Mutating a minibinder against a RelE/ParE family toxin

The target is a RelE/ParE family toxin from a type II toxin-antitoxin system of Sphingomonadaceae. The site spans helices and neighbouring strands, with hydrophobic side chains in the middle and charged and polar ones around them.

Target sequence: MYQVTFYETNGGNEVVLDFLRSLPHSDRKIVGEDLKALQFGYPLGMPLCRHLRSQIWELRSSLPSKREVRLLFFFHGASQQIIVLHGFIKTSRTTPKSDIDLAERRKKEFQ

Starting minibinder, 85 residues: MKEIKELIDELKFLLALLEFQMQKIEKNGLSAEKAKKKFEKILKEAIEIFNKYGFPVPAFKLKNIKSAKELYEFLEEFAKEAEKQ

A model of the two together, with the target as the first chain:
């Protein structure tokens, strides 16, 4: 079973968890449930997960608020971790390049 | 009541975080020092949530909890009983 890790900056700031804490209560409850589903081998693919690039996946929770909350994550196979790199609210039809670039920079920290 | 539902939703998010943390401890994925710091942050959040929603007795009881497992059991039991309301 893959363990869930939320990215923290070098200073120990819980940037991903803080993003989740900013969401409405019912939304972040469902995101937590979806992360648990991933741990038990939930089938990868639409509608819940989408592969972007560089082994980065996008979690696409179905939320009561209708917010398009996205979590960018990757599977670190050597440690059997799901590492959640970045969270954002998607306002365009495509995932912004800046959000993907941020996730890729953070992923490089895990070599 | 709407406020009790919101409280339950907040507690269920914390329960998910505690579950992730306990899983890491079981697999030696967290040092004892880091595990303690993460537990203390979640405990503080739980106390703040109970005070925010007007439940000072549970908030006070939480101050005596010493482990992620104890916190998980306390929050789970409270959420379960609150859902019966």
């Amino acid at each position: 079973m893959y363990q869930v890790t939320f990215y923290e900056t070098n200073g120990g700031n819980e940037v991903v968890l803080d993003f989740l804490r900013s969401l409405p209560h019912s939304d972040r409850k469902i995101v937590g449930e979806d992360l648990k589903a991933l741990q038990f081998g939930y089938p990868l693919g639409m509608p819940l997960c989408r592969h972007l690039r560089s082994q980065i996946w996008e979690l696409r929770s179905s939320l009561p608020s209708k917010r398009e909350v996205r979590l960018l994550f990757f599977f670190h196979g050597a440690s059997q971790q799901i590492i959640v790199l970045h969270g954002f609210i998607k306002t365009s039809r495509t995932t912004p390049k800046s959000d993907i670039d941020l996730a890729e920079r953070r992923k490089k920290e895990f070599q | 009541m709407k406020e009790i539902k919101e409280l339950i939703d907040e507690l269920k998010f914390l329960l998910a975080l505690l579950e992730f943390q306990m899983q890491k401890i079981e697999k030696n994925g967290l040092s004892a020092e880091k595990a303690k710091k993460k537990f203390e942050k979640i405990l503080k959040e739980a106390i703040e949530i109970f005070n925010k929603y007007g439940f000072p007795v549970p908030a006070f009881k939480l101050k005596n909890i010493k482990s992620a497992k104890e916190l998980y059991e306390f929050l789970e039991e409270f959420a379960k009983e609150a859902e019966k309301q």

The binder lays its first helix across this site, from target His25 and Lys29 at one end to target Gln3 at the other. Its second helix adds salt bridges to target Glu8, Glu14 and Arg21. Every structure and every verdict on binding here is computed, not measured. Each mutant is built on the best design so far, the incumbent, and compared with it.

Predicted binding after p.Phe13Leu/p.Phe20Val deteriorates sharply. In the starting design, binder Phe13 rests on target Leu20 and Arg28, while binder Phe20 sits among target Val4, Phe6, Leu35, Lys36 and Gln39. The mutant cannot be placed reliably. Smaller side chains probably leave these surfaces poorly covered, though the two losses cannot be separated.

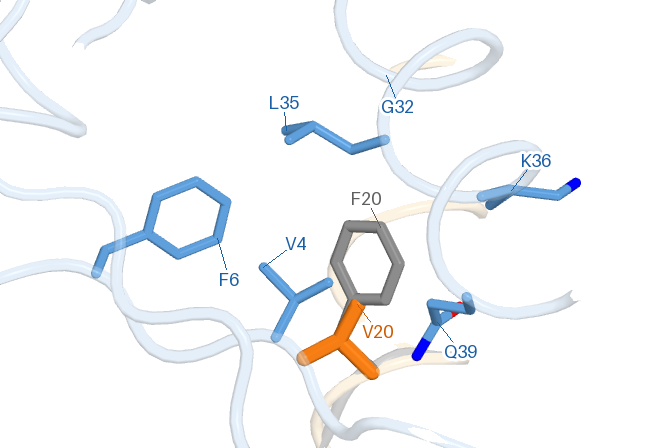
The p.Phe20Val mutation overlaid on the earlier pose, with the old side chain gray, the new one orange, and target residues including Val4, Phe6 and Leu35 blue. The close-ups each come from a single predicted structure, whose polar contacts are dashed; the discussion ignores those that don't recur across predictions.

If the binder undergoes p.Glu6Tyr, the complex is expected to form far less readily. Binder Glu6, early in the first helix, leans on target His25. A tyrosine could in principle do the same, yet no convincing pose emerges, and the contacts do not say why.

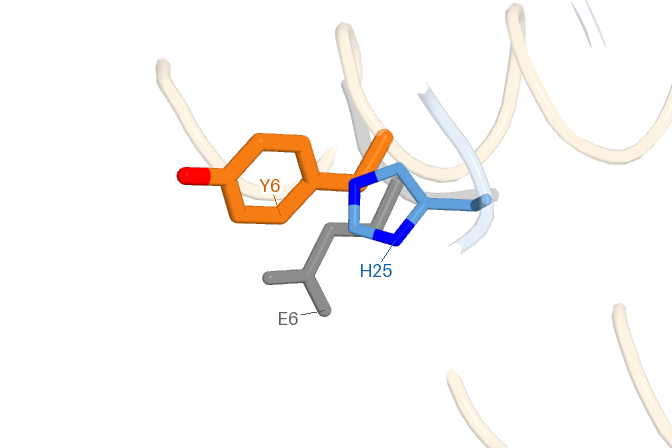
The p.Glu6Tyr mutation beside target His25.

With p.Asp9Ser engineered in, the target is predicted to find the binder a much looser partner. Binder Asp9 lies against target His25, Ser26 and Lys29, forming a salt bridge with the lysine. Serine has no charge to offer, which may be why the mutant's placement becomes uncertain.

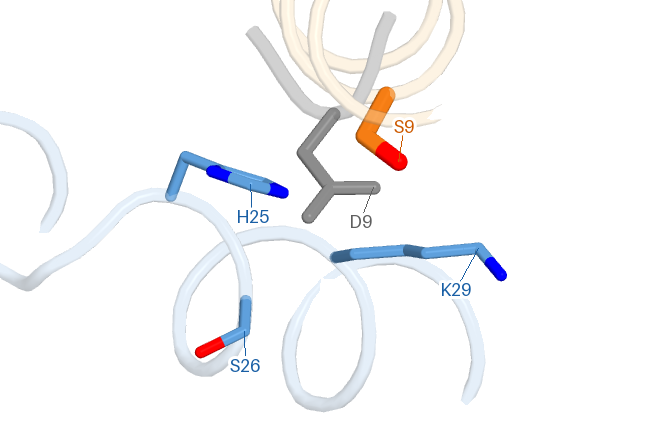
The p.Asp9Ser mutation with target His25, Ser26 and Lys29.

Modelled binding after p.Glu10His/p.Gln23Arg deteriorates greatly. Binder Glu10 hydrogen-bonds to target His25 and pairs with target Arg28. Farther along the helix, binder Gln23 touches target Met1 and hydrogen-bonds with target Gln3 and Gln39. No dependable pose remains. Removing an acid and adding a base plausibly suits this lysine- and arginine-bearing face badly, but either mutation could be responsible.

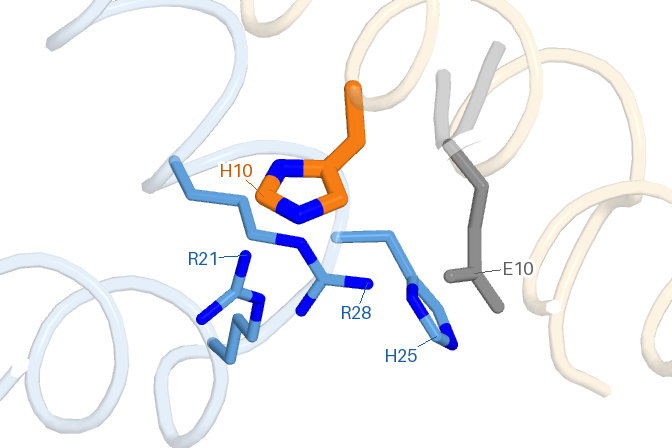
The p.Glu10His mutation overlaid on the earlier pose, near target Arg21, His25 and Arg28.

If the binder takes p.Glu6Asn/p.Glu10Asp, the complex is predicted to form about as readily. Binder Asn6 still meets target His25, and binder Asp10 keeps both the hydrogen bond to that histidine and the salt bridge to target Arg28. Elsewhere, binder Lys24 loses its hydrogen bond to target Thr5. The shorter side chains appear to reach well enough, but the incumbent stays.

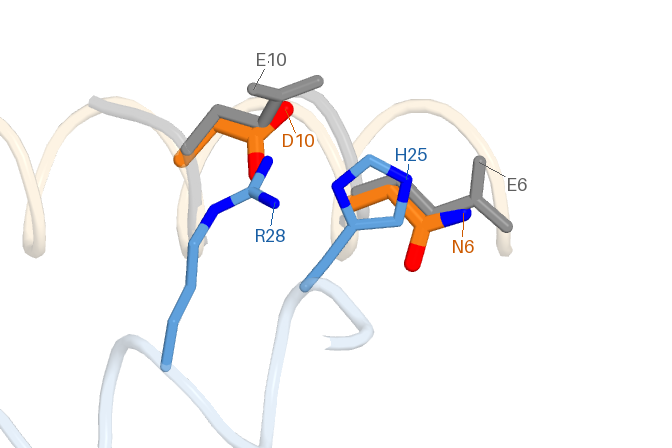
The p.Glu6Asn/p.Glu10Asp pair with target His25 and Arg28.

Introducing p.Phe13Tyr makes the binder a far looser partner in the prediction. The only addition is a hydroxyl on the ring that lies against target Leu20 and Arg28, yet the mutant has no trustworthy pose. There may be no room for that oxygen, or no partner to repay stripping away its water.

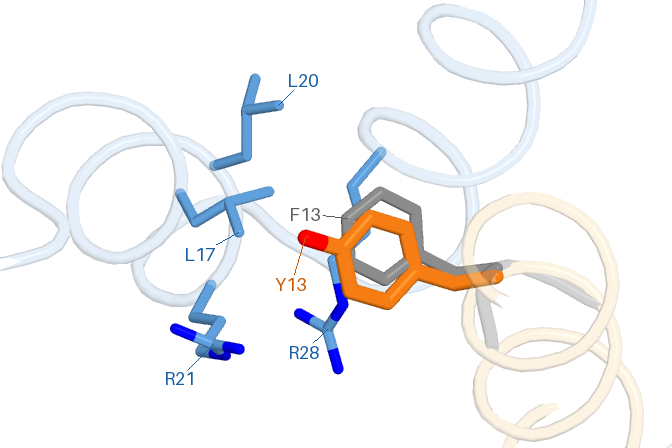
The p.Phe13Tyr mutation overlaid on the earlier pose, among target Leu17, Leu20, Arg21 and Arg28.

Computed binding after p.Gln23Glu deteriorates. Glutamate keeps the shape of binder Gln23 but adds a charge, and its side chain cannot donate a hydrogen bond. The pose becomes uncertain, suggesting that a neutral amide better suits the spot between target Met1, Gln3 and Gln39.

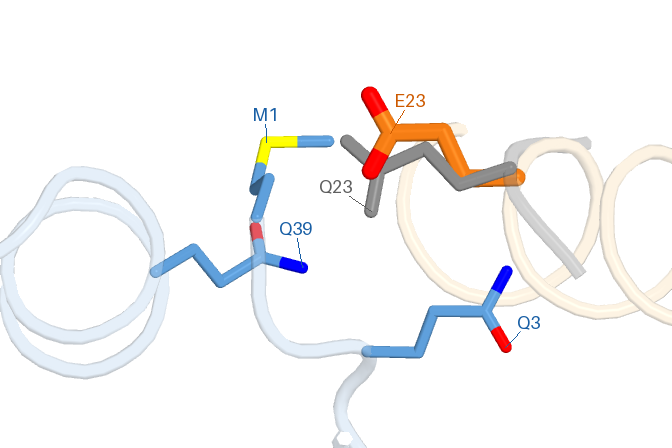
The p.Gln23Glu mutation overlaid on the earlier pose, with target Met1, Gln3 and Gln39.

If the binder undergoes p.Glu19Trp, the complex is expected to form about as readily as before. Binder Glu19 makes a salt bridge with target Lys36, whereas tryptophan lies against that lysine and hydrogen-bonds to target Gln39. Binder Gln23 also slips off target Met1. It looks like an even trade, and the starting design remains the incumbent.

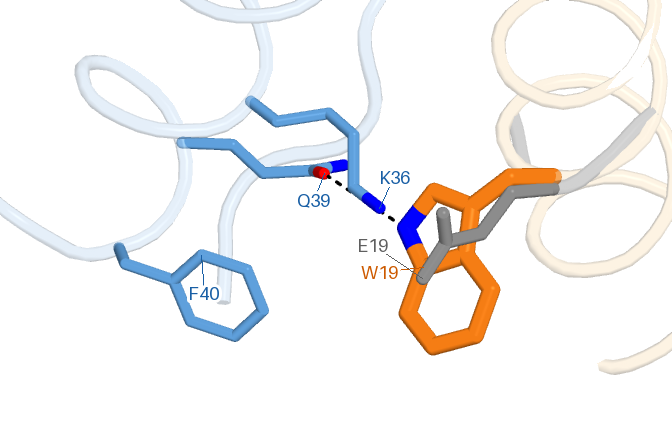
The p.Glu19Trp mutation with target Lys36, Gln39 and Phe40.

With p.Gly29Leu built in, the target is predicted to find the binder a tighter partner. Binder Gly29, in the loop after the first helix, makes no lasting contact, but leucine reaches target Gln3 and Gln81. Covering these glutamines apparently extends the interface enough to outweigh a lost hydrogen bond between binder Lys24 and target Thr5. This mutant becomes the incumbent.

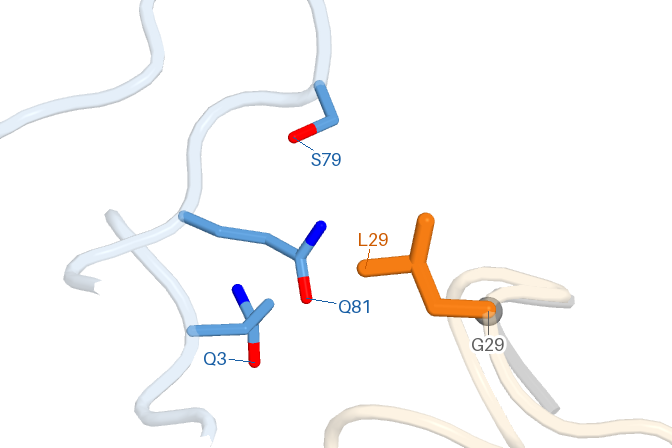
The p.Gly29Leu mutation with target Gln3, Ser79 and Gln81.

Predicted binding after p.Glu45Asp remains comparable. Glu45, on the binder's second helix, forms a salt bridge with target Arg21, which the shorter aspartate only grazes. Meanwhile binder Glu6 picks up contact with target His25. The bridge seems to matter little, as is common for exposed ion pairs, and the mutation is not kept.

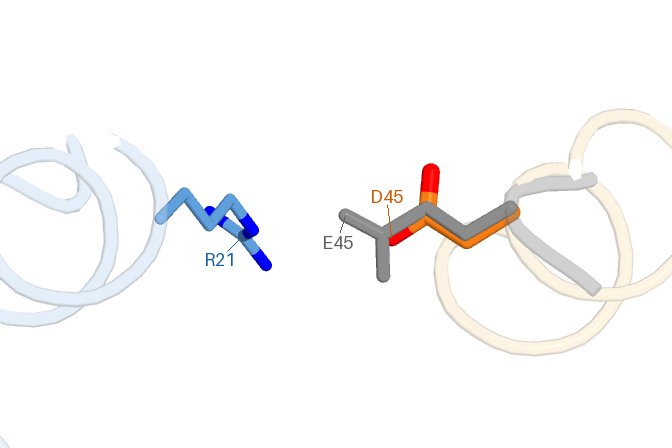
The p.Glu45Asp mutation opposite target Arg21.

If the binder undergoes p.Ala16Ile, the modelled complex forms far more readily. Ala16, midway along the binder's first helix, hardly reaches target Gly32, while isoleucine settles against target Gly32, Glu33 and Lys36. A glycine leaves a hollow on a helix face, and the branched side chain probably fills it. The gain comes even though binder Glu10 loses its hydrogen bond to target His25 and its salt bridge to target Arg28. Ile16 joins Leu29 in the incumbent.

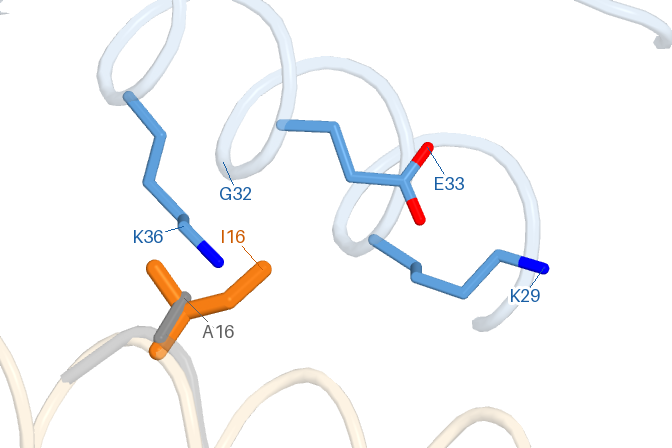
The p.Ala16Ile mutation with target Lys29, Gly32, Glu33 and Lys36.

Engineering in p.Ile16Leu/p.Lys38Met is predicted to give a much looser partner. Binder Leu16 still touches target Gly32 and Lys36 but misses Glu33. On the second helix, methionine gives up the salt bridges from binder Lys38 to target Glu8 and Glu14, although binder Lys34 takes over the former. Binder Asp9 and Lys12 also lose their packing against target Lys29, leaving the two lysines' like charges close. Altered shape and lost charge could both contribute.

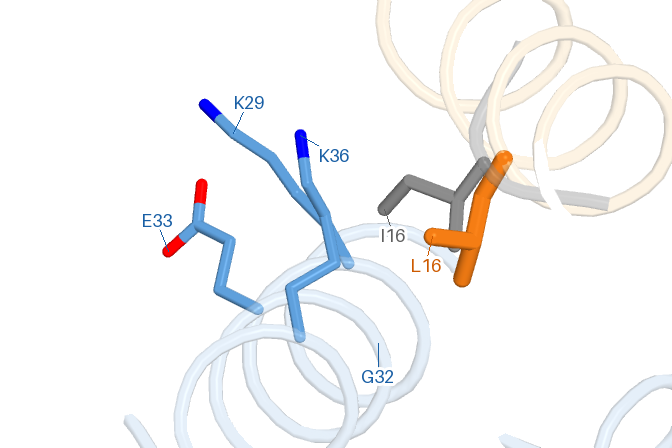
The p.Ile16Leu mutation with target Lys29, Gly32, Glu33 and Lys36.

Computed binding after p.Phe13Leu/p.Lys24Ala deteriorates severely. Binder Leu13 reaches target Arg28 but no longer Leu20. Binder Ala24 stays against target Gln3 but lacks the lysine's hydrogen bond to the backbone of target Val4. New salt bridges, from binder Glu10 to target Arg28 and binder Lys34 to target Glu8, do not compensate. Both mutants carrying Leu13 have fared badly, though neither tests it alone.

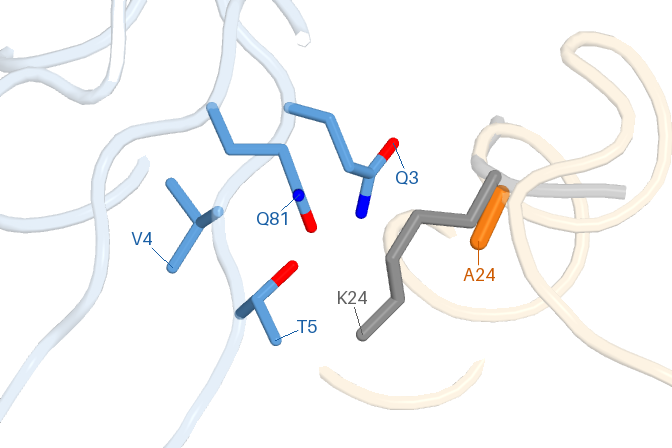
The p.Lys24Ala mutation with target Gln3, Val4, Thr5 and Gln81.

If the binder takes p.Phe20Ser, the complex is expected to form far less readily. A small polar side chain replaces the ring that covers target Val4, Phe6 and Leu35, and no reliable pose is found. As a single mutation, this points to binder Phe20 as a hydrophobic anchor, needed even with Ile16 and Leu29 present.

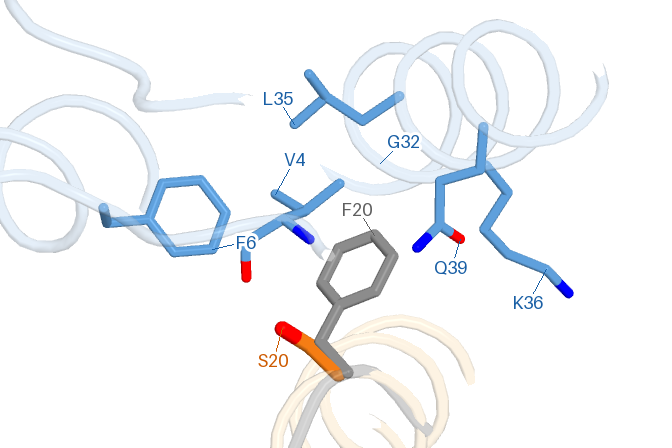
The p.Phe20Ser mutation overlaid on the earlier pose, facing target Val4, Phe6 and Leu35.

With p.Phe13Lys/p.Phe20Ser, the target is predicted to find the binder a far looser partner. Both rings are gone, and the placement is again unresolved. A lysine beside target Leu20 and Arg28 is probably unwelcome, but the serine alone already causes a large loss, so this says little about binder position 13.

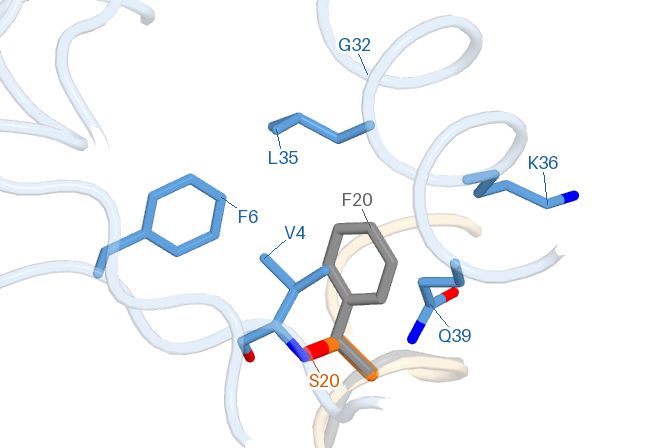
The p.Phe20Ser mutation of this pair overlaid on the earlier pose, with target Val4, Phe6, Leu35 and Gln39.

Modelled binding after p.Glu10Asp/p.Tyr53Phe improves. In the incumbent, Glu10 merely rests on target His25, whereas aspartate recovers the hydrogen bond to it and the salt bridge to target Arg28. Binder residue 53, on the second helix, only brushes that histidine with or without its hydroxyl. Binder Glu6 and Phe13 also gain contact with target His25 and Lys29, respectively. The recovered polar bonds are a tempting explanation, and would fit Asp10 bringing no gain earlier, when glutamate still made them. Neither mutation is isolated, however, and both are carried forward.

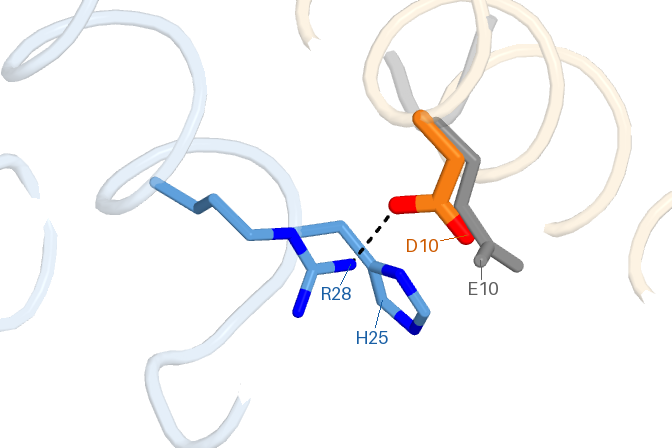
The p.Glu10Asp mutation with target His25 and Arg28.

If the binder undergoes p.Glu6Tyr/p.Lys27Arg, the complex is predicted to form more readily. Binder Tyr6 lies on target His25 and binder Arg27 on target Gln3, just as their predecessors do, while binder Lys41 comes near the like charge of target Arg21. These contacts do not explain the gain. Tyr6 alone is very damaging in the starting design, so its effect presumably depends on Arg27 or on the mutations acquired since. The pair enters the incumbent.

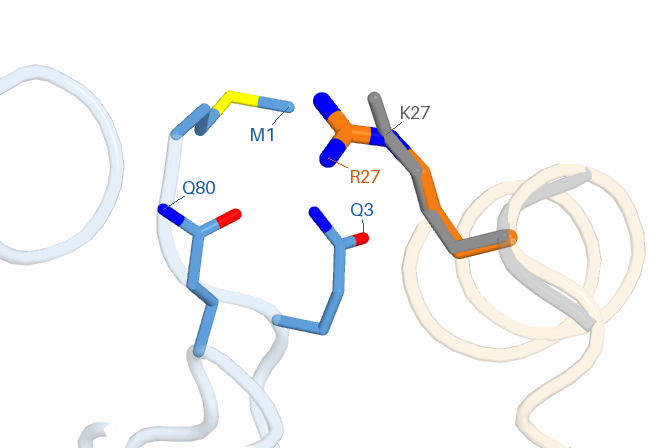
The p.Lys27Arg mutation with target Met1, Gln3 and Gln80.

Introducing p.Phe20Tyr is expected to make the binder a much looser partner. The ring survives, but the mutant cannot be positioned with any certainty. Most likely the hydroxyl is too bulky or too polar for the patch formed by target Val4, Phe6 and Leu35. The incumbent stands.

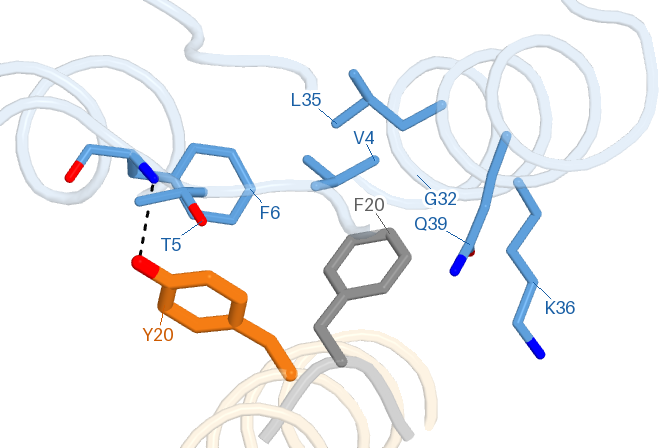
The p.Phe20Tyr mutation overlaid on the earlier pose, with target Val4, Thr5, Phe6 and Leu35.

The best design overall carries p.Glu6Tyr/p.Glu10Asp/p.Ala16Ile/p.Lys27Arg/p.Gly29Leu/p.Tyr53Phe. Its interface is modelled with confidence, and its predicted binding is far better than that of the starting design.

Final sequence: MKEIKYLIDDLKFLLILLEFQMQKIERNLLSAEKAKKKFEKILKEAIEIFNKFGFPVPAFKLKNIKSAKELYEFLEEFAKEAEKQ

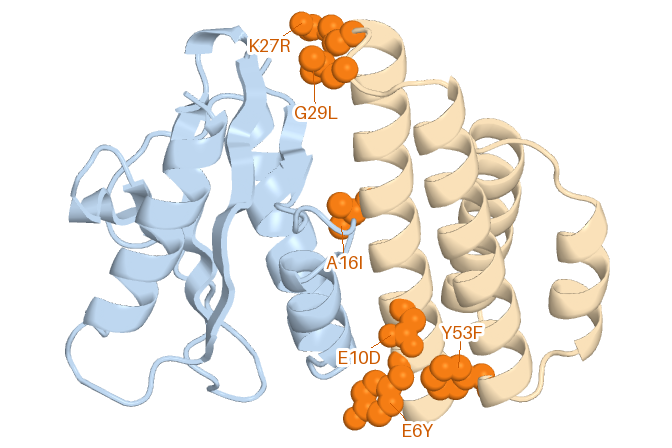
The whole final complex, with the target pale blue, the binder pale orange, and side chains that differ from the start as orange spheres.

What the predictions favor against this target is a helix with a closely fitted hydrophobic face. Binder Phe20 covers target Val4, Phe6 and Leu35, binder Phe13 lies on target Leu20 and Arg28, and between them binder Ile16, the largest single gain, sits over target Gly32. A leucine at binder loop position 29 extends the packing to target Gln3 and Gln81.

Around that core, the predictions favor acids at binder positions 9 and 10, facing target Lys29 and Arg28, and a neutral glutamine at binder position 23. Binder Lys24 and Lys38 are prudent to keep, though each is replaced only alongside another mutation. Binder positions 19 and 45 tolerate the changes tried, while Tyr6, Asp10, Arg27 and Phe53 are supported only in combination. The things to avoid are shrinking or hydroxylating binder Phe13 or Phe20, removing the acid at position 9, and putting a charge at position 23.